# Fitting a nanobody to an actinomycete carrier domain

A methionine on a helix marks this site, an oily side chain with glutamates and an arginine for neighbours. The target is a carrier domain-containing protein from Actinomycetes, and the binder is a nanobody of 123 residues. Nothing here is measured in a lab: every structure and every verdict on binding is a computer prediction.

Target sequence: MNERVSEPVSLRVSAEQAEADIADVLFAEVADLDGQADLRDQGMDSVRVMELVERWRSAGVENLDYPALAEDQRLTRWLAVLAELQSPTDGADVPTG

Starting nanobody: QVQLQESGGGLVQAGSSLRLACAATGSIFNIDVMGWYRQAPGKQRGMVAIIAANGLTAYADSVKGRFTISRDNAKNTVYLQMNSLKPEDTATYYCHAHEDYKVGGTWRYGNYWGQGTQVTVSS

Residues are numbered sequentially along each chain, without an antibody numbering scheme. At the start, the nanobody's CDR2 loop covers the target's Met50, CDR1 meets Ser46 and Tyr66, and CDR3 reaches Arg40, Pro67 and Ala70. Each design makes one substitution in the nanobody and is compared with the parent sequence, meaning the best design so far.

## 1. Alanine 58 to valine

Should we expect alanine 58 to valine to boost binding? Yes, a boost is predicted. In CDR2, Ala58 only grazes the target's Met50 and Glu54, whereas valine rests against both. Its extra methyl groups probably fill spare room beside the methionine and the glutamate's carbon stem.

Elsewhere, the binder's Val33 gains contact with Met50, and its Tyr109 leaves the target's Asp38 and Arg40 for Glu71. Val58 joins the parent sequence.

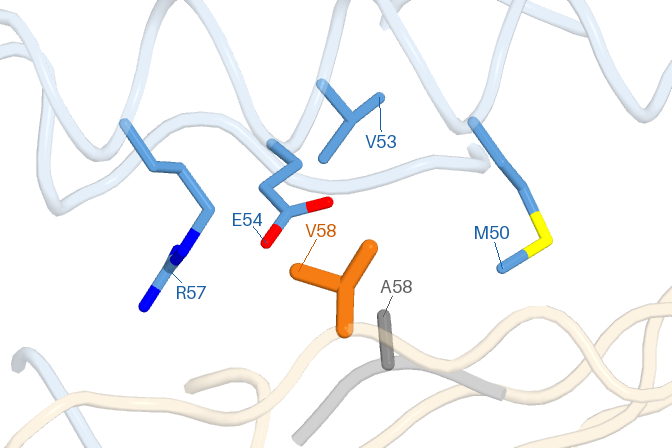
Alanine 58 to valine, with the old side chain in gray, the new one in orange and the target's Met50, Val53, Glu54 and Arg57 in blue. Only one of the repeated predictions is pictured each time, with dashes for its possible hydrogen bonds; the text counts only contacts that most of the models share.

## 2. Aspartate 32 to glycine

Does the aspartate 32 to glycine variant gain or lose affinity? It loses affinity in the prediction. Asp32 in CDR1 sits against the target's Ser46, and glycine, lacking a side chain, hardly reaches it. Losing that fit may outweigh a new hydrogen bond from the binder's His98 to Tyr66 and a new contact from its Tyr109 to Ala70. Asp32 stays.

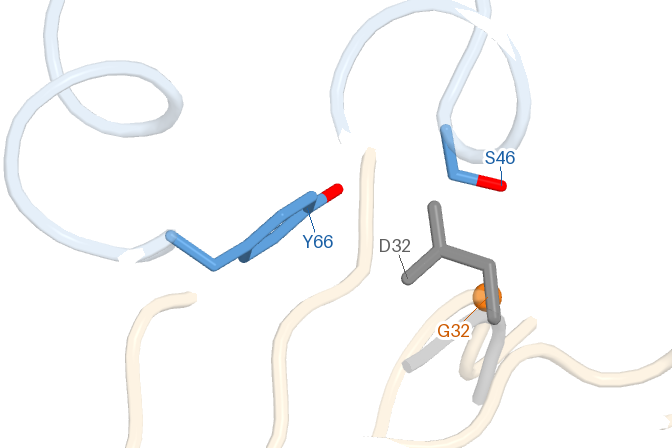
Aspartate 32 to glycine, beside the target's Ser46 and Tyr66.

## 3. Isoleucine 51 to leucine

Should we worry that isoleucine 51 to leucine might wreck binding? Yes, binding is predicted to worsen sharply. Either residue at this CDR2 position only brushes the target's Met50, though the binder's Asp32 now loses its contact with Ser46. The contacts hardly explain so large a drop. This position usually faces into the nanobody, so a change of shape could disturb the loops it supports. Ile51 stays.

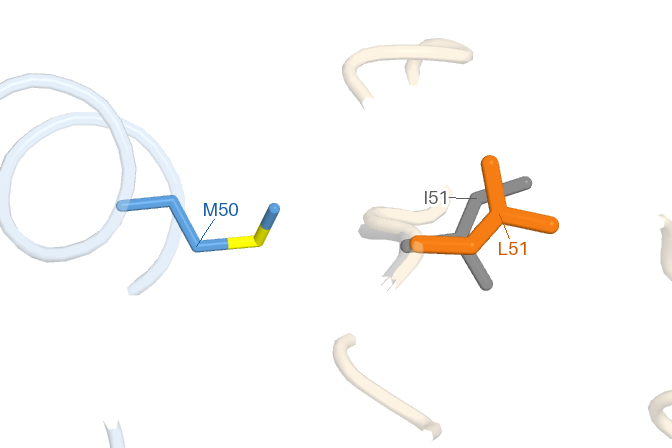
Isoleucine 51 to leucine, near the target's Met50.

## 4. Aspartate 32 to threonine

Is aspartate 32 to threonine likely to boost binding? No, expect a decline. Threonine makes only glancing contact with the target's Ser46 and Tyr66, where aspartate lies firmly against Ser46. It is polar too, but branches close to the backbone, a shape that seems less suited to meeting the serine. The parent sequence keeps Asp32.

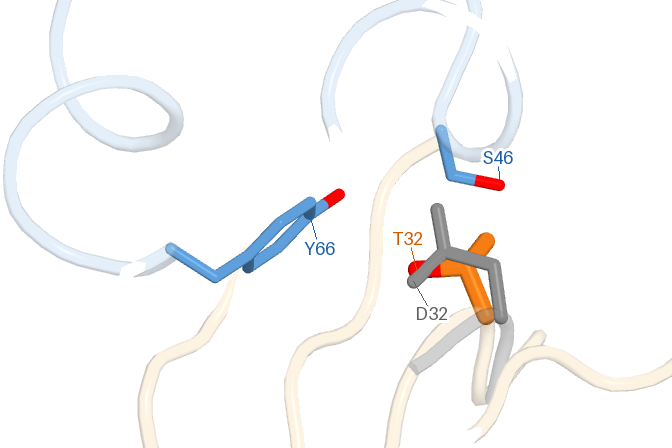
Aspartate 32 to threonine, with the target's Ser46 and Tyr66.

## 5. Asparagine 111 to leucine

Does affinity rise or fall with asparagine 111 to leucine? The predicted affinity falls steeply. Asn111 in CDR3 skims the target's Pro67, and leucine skims both Pro67 and Glu71 without settling against either. A plausible cost is placing a greasy group near a carboxylate to which it cannot hydrogen bond. The binder's His98 gains a hydrogen bond to Tyr66, but the substitution is dropped.

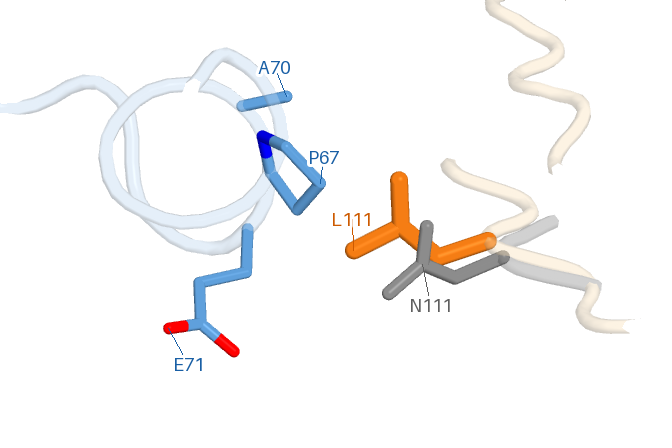
Asparagine 111 to leucine, near the target's Pro67, Ala70 and Glu71.

## 6. Valine 33 to isoleucine

Is there reason to fear that valine 33 to isoleucine harms binding? Yes, the modelled binding weakens. Val33 in CDR1 nestles against the target's Met50 and Tyr66. Isoleucine keeps these contacts and reaches Ser46 as well, but the binder's Ile50 loses touch with Tyr66. The added carbon may crowd a cluster that already fits closely. Val33 stays.

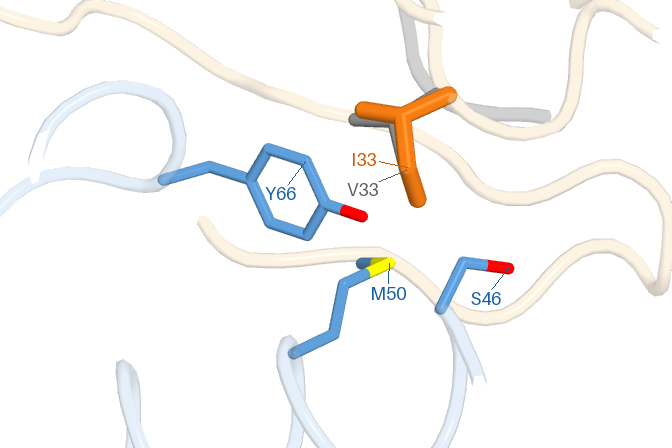
Valine 33 to isoleucine, among the target's Ser46, Met50 and Tyr66.

## 7. Leucine 56 to lysine

Can we expect a boost from leucine 56 to lysine? Yes, stronger binding is predicted. Leu56 in CDR2 offers only a hydrophobic contact with the target's Met50. Lysine keeps that contact, lies along Glu51, and forms salt bridges with Glu51 and Glu54. It appears to suit both sides of this helix's chemistry, with a carbon chain for the methionine and a positive tip for the acids. Lys56 joins Val58 in the parent sequence.

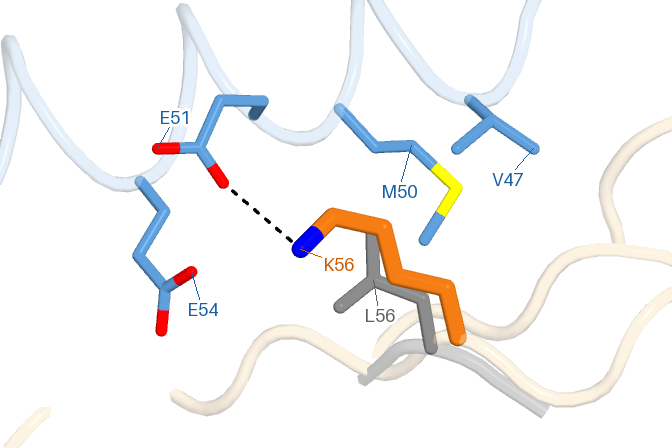
Leucine 56 to lysine, with the target's Val47, Met50, Glu51 and Glu54.

## 8. Aspartate 100 to glutamine

Does the aspartate 100 to glutamine variant gain or lose affinity? Neither, as the predicted affinity is about the same. Asp100 in CDR3 leans on the target's Arg40 and forms a salt bridge with it. Neutral glutamine instead hydrogen bonds to Arg40 and Gln73, which seems a fair exchange. With no gain, the parent sequence keeps Asp100.

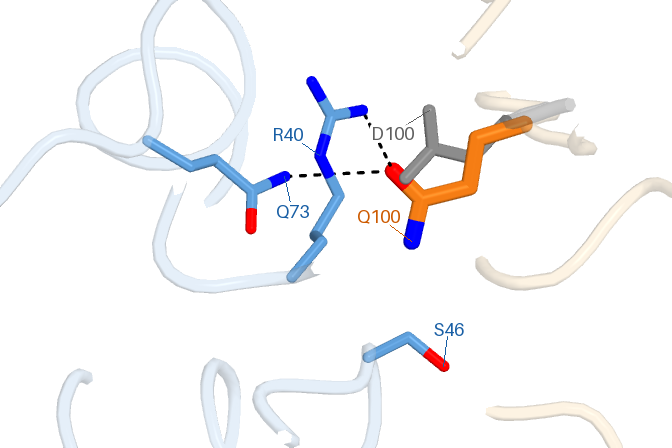
Aspartate 100 to glutamine, with the target's Arg40, Ser46 and Gln73.

## 9. Aspartate 100 to serine

Should we be concerned that aspartate 100 to serine might spoil binding? No, it leaves predicted binding much as it is. Serine replaces the salt bridge to the target's Arg40 with a hydrogen bond, and the binder's Asp32 takes up a salt bridge to that arginine. The binder's Tyr109 also leaves Glu71 to lie against Arg40 and hydrogen bond to Asp38.

Together with glutamine, this suggests that a polar partner for Arg40 is enough here, charged or not. Asp100 remains.

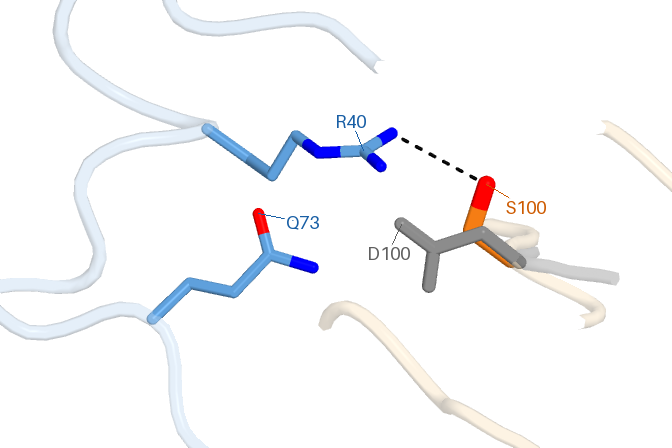
Aspartate 100 to serine, with the target's Arg40 and Gln73.

## 10. Isoleucine 51 to leucine

With Lys56 now in place, should we expect isoleucine 51 to leucine to boost binding? No, a decline is predicted, though a smaller one than before. Both side chains again make only faint contact with the target's Met50. The binder's Asn54 gains contact with Val47, and its Trp107 with Asp38, which leaves the loss unexplained at the interface. Ile51 is retained.

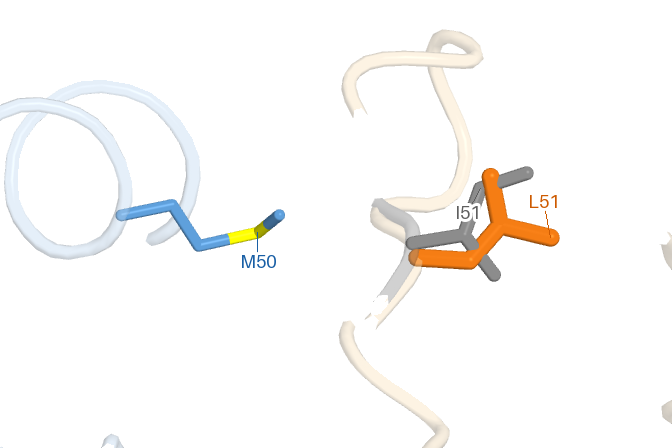
Isoleucine 51 to leucine in the Lys56 background, near the target's Met50.

## 11. Alanine 52 to tryptophan

Does alanine 52 to tryptophan raise or lower affinity? It lowers the computed affinity greatly. Ala52 in CDR2 sits against the target's Met50. Tryptophan spreads over Ser46, Val47 and Met50 and hydrogen bonds to Ser46, but the whole nanobody shifts.

The binder's Val33 comes off Met50, its Met47 comes off Arg57, and its Asp32 trades a snug contact with Ser46 for a hydrogen bond. New contacts with the target's Asn63 and Asp38 do not make up the difference. The ring is probably too large for the space, and Ala52 stays.

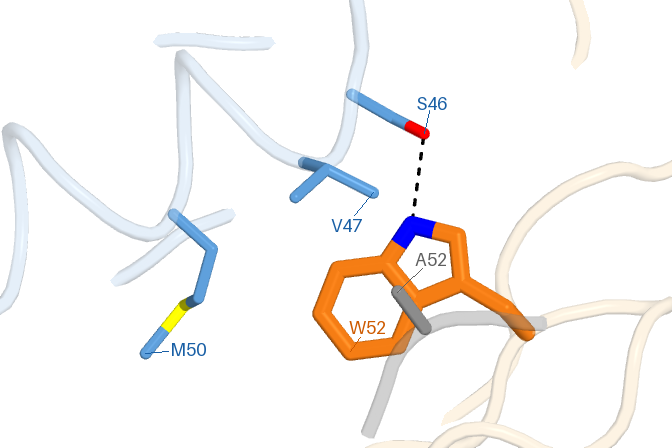
Alanine 52 to tryptophan, against the target's Ser46, Val47 and Met50.

## 12. Aspartate 32 to asparagine

Need we worry about aspartate 32 to asparagine? No, the modelled binding is essentially unchanged. Asparagine rests against the target's Ser46 just as aspartate does, and the binder's His98 gains a hydrogen bond to Tyr66. Since glycine and threonine both loosen the serine contact and fare worse, shape seems to matter more than charge here. The parent sequence keeps Asp32.

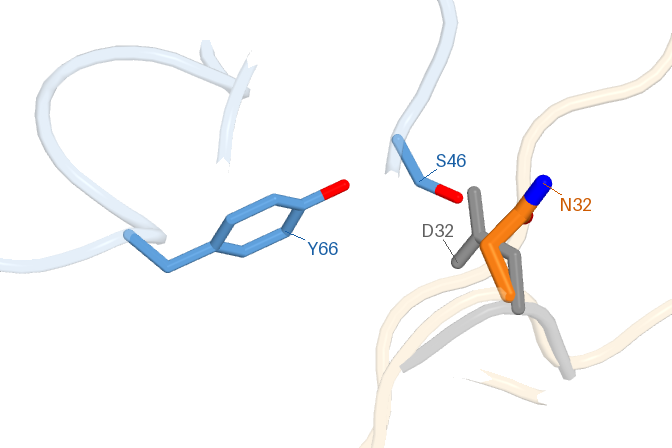
Aspartate 32 to asparagine, beside the target's Ser46 and Tyr66.

## 13. Asparagine 111 to serine

Should asparagine 111 to serine be expected to boost binding? Yes, the prediction improves. In the current parent sequence, Asn111 has no consistent contact with the target. Serine tucks against Glu71 and hydrogen bonds to it, while the backbone of the binder's Arg108 gains a hydrogen bond to the target's Arg40. A short hydroxyl side chain apparently serves the glutamate as neither asparagine nor leucine does. Ser111 is carried forward with Lys56 and Val58.

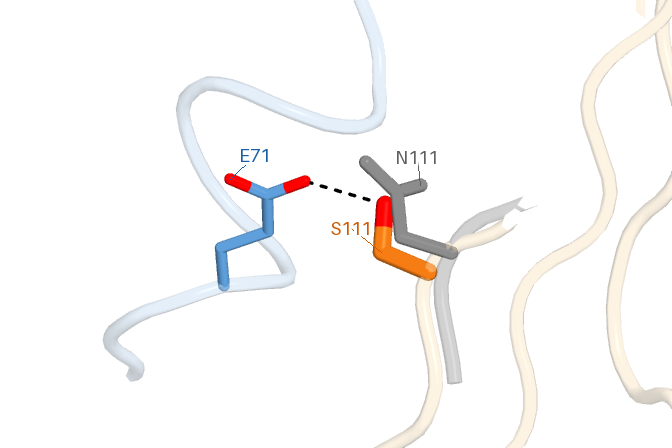
Asparagine 111 to serine, with the target's Glu71.

## 14. Histidine 96 to lysine

Does the histidine 96 to lysine variant gain or lose affinity? It is predicted to lose a great deal. His96, at the base of CDR3, presses against the target's Pro67, which lysine scarcely meets. A flat ring probably covers proline better than a flexible, charged chain.

The binder's contacts also rearrange: His98 moves from Ala70 to Pro67, Tyr109 reaches Ala70, and Met47 reaches Asp65. The hydrogen bonds from its Ser111 and its Arg108 backbone both disappear. His96 stays.

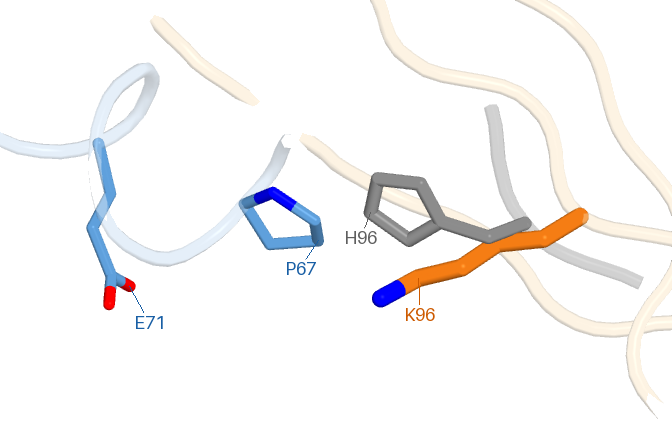
Histidine 96 to lysine, with the target's Pro67 and Glu71.

## 15. Valine 33 to phenylalanine

Might valine 33 to phenylalanine wreck binding? Yes, the prediction is far worse. Valine fits against the target's Met50 and Tyr66, but with phenylalanine the nanobody cannot be placed reliably, so there are no trustworthy new contacts to read. Given the decline with isoleucine, lack of room is a reasonable inference. Val33 is kept.

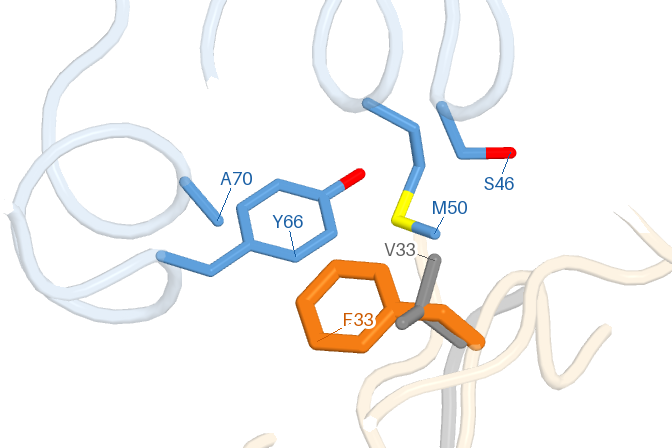
Valine 33 to phenylalanine, with the target's Ser46, Met50, Tyr66 and Ala70.

## 16. Isoleucine 51 to tyrosine

Can we expect isoleucine 51 to tyrosine to boost binding? No, expect a steep decline. Tyrosine, like isoleucine, only grazes the target's Met50. The binder's Arg45 gains a salt bridge with Asp65, but its Asp32 leaves Ser46, its Ile50 leaves Tyr66, and its Arg108 loses the backbone hydrogen bond to Arg40. These scattered losses, along with the leucine results, suggest that Ile51 helps position other residues. It stays.

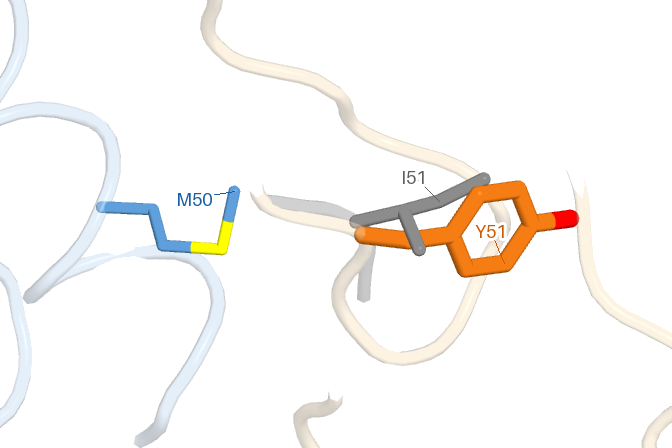
Isoleucine 51 to tyrosine, near the target's Met50.

## 17. Asparagine 54 to glycine

Does affinity go up or down with asparagine 54 to glycine? Neither, since the computed affinity hardly moves. Asn54 in CDR2 only brushes the target's Val47, and glycine makes no lasting contact at all. The side chain seems to contribute little, and the parent sequence is unchanged.

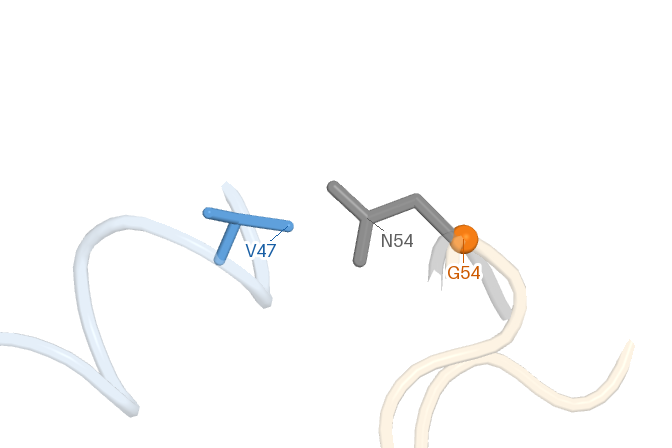
Asparagine 54 to glycine, near the target's Val47.

## What this target wants from a binder

The best design comes from step 13 and combines alanine 58 to valine, leucine 56 to lysine and asparagine 111 to serine. Its predicted binding is far better than the starting nanobody's, and its interface is modelled with confidence.

Final nanobody: QVQLQESGGGLVQAGSSLRLACAATGSIFNIDVMGWYRQAPGKQRGMVAIIAANGKTVYADSVKGRFTISRDNAKNTVYLQMNSLKPEDTATYYCHAHEDYKVGGTWRYGSYWGQGTQVTVSS

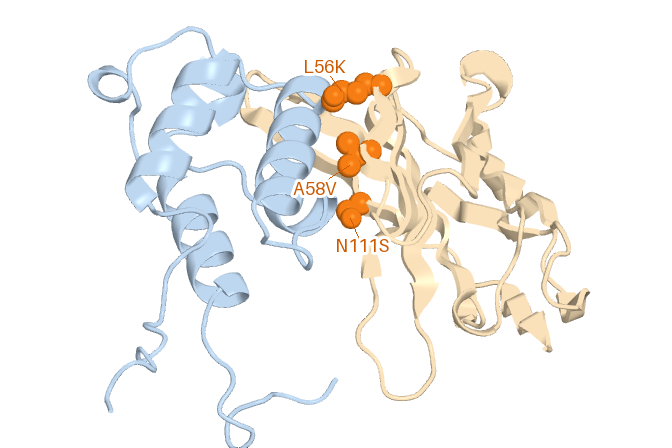
The final complex, with the target in pale blue, the binder in pale orange and the side chains that differ from the start as orange spheres.

The predictions favor a close hydrophobic fit around the target's Met50 and Tyr66, supplied by the binder's Val33, Ile50, Ala52 and Val58. At the acidic edge of that patch, they favor a long, positive side chain at binder position 56 to reach Glu51 and Glu54.

In CDR3, they favor the ring of His96 against the target's Pro67 and a small hydroxyl at position 111 for Glu71. The target's Arg40, which also meets the binder's Trp107 and Arg108, accepts aspartate, glutamine or serine at position 100. Its Ser46 is best met by aspartate or asparagine at position 32.

The predictions argue against extra bulk at binder positions 33 and 52, glycine or threonine at 32, lysine at 96 and leucine at 111. They also favor leaving Ile51 alone, however little of the target it touches.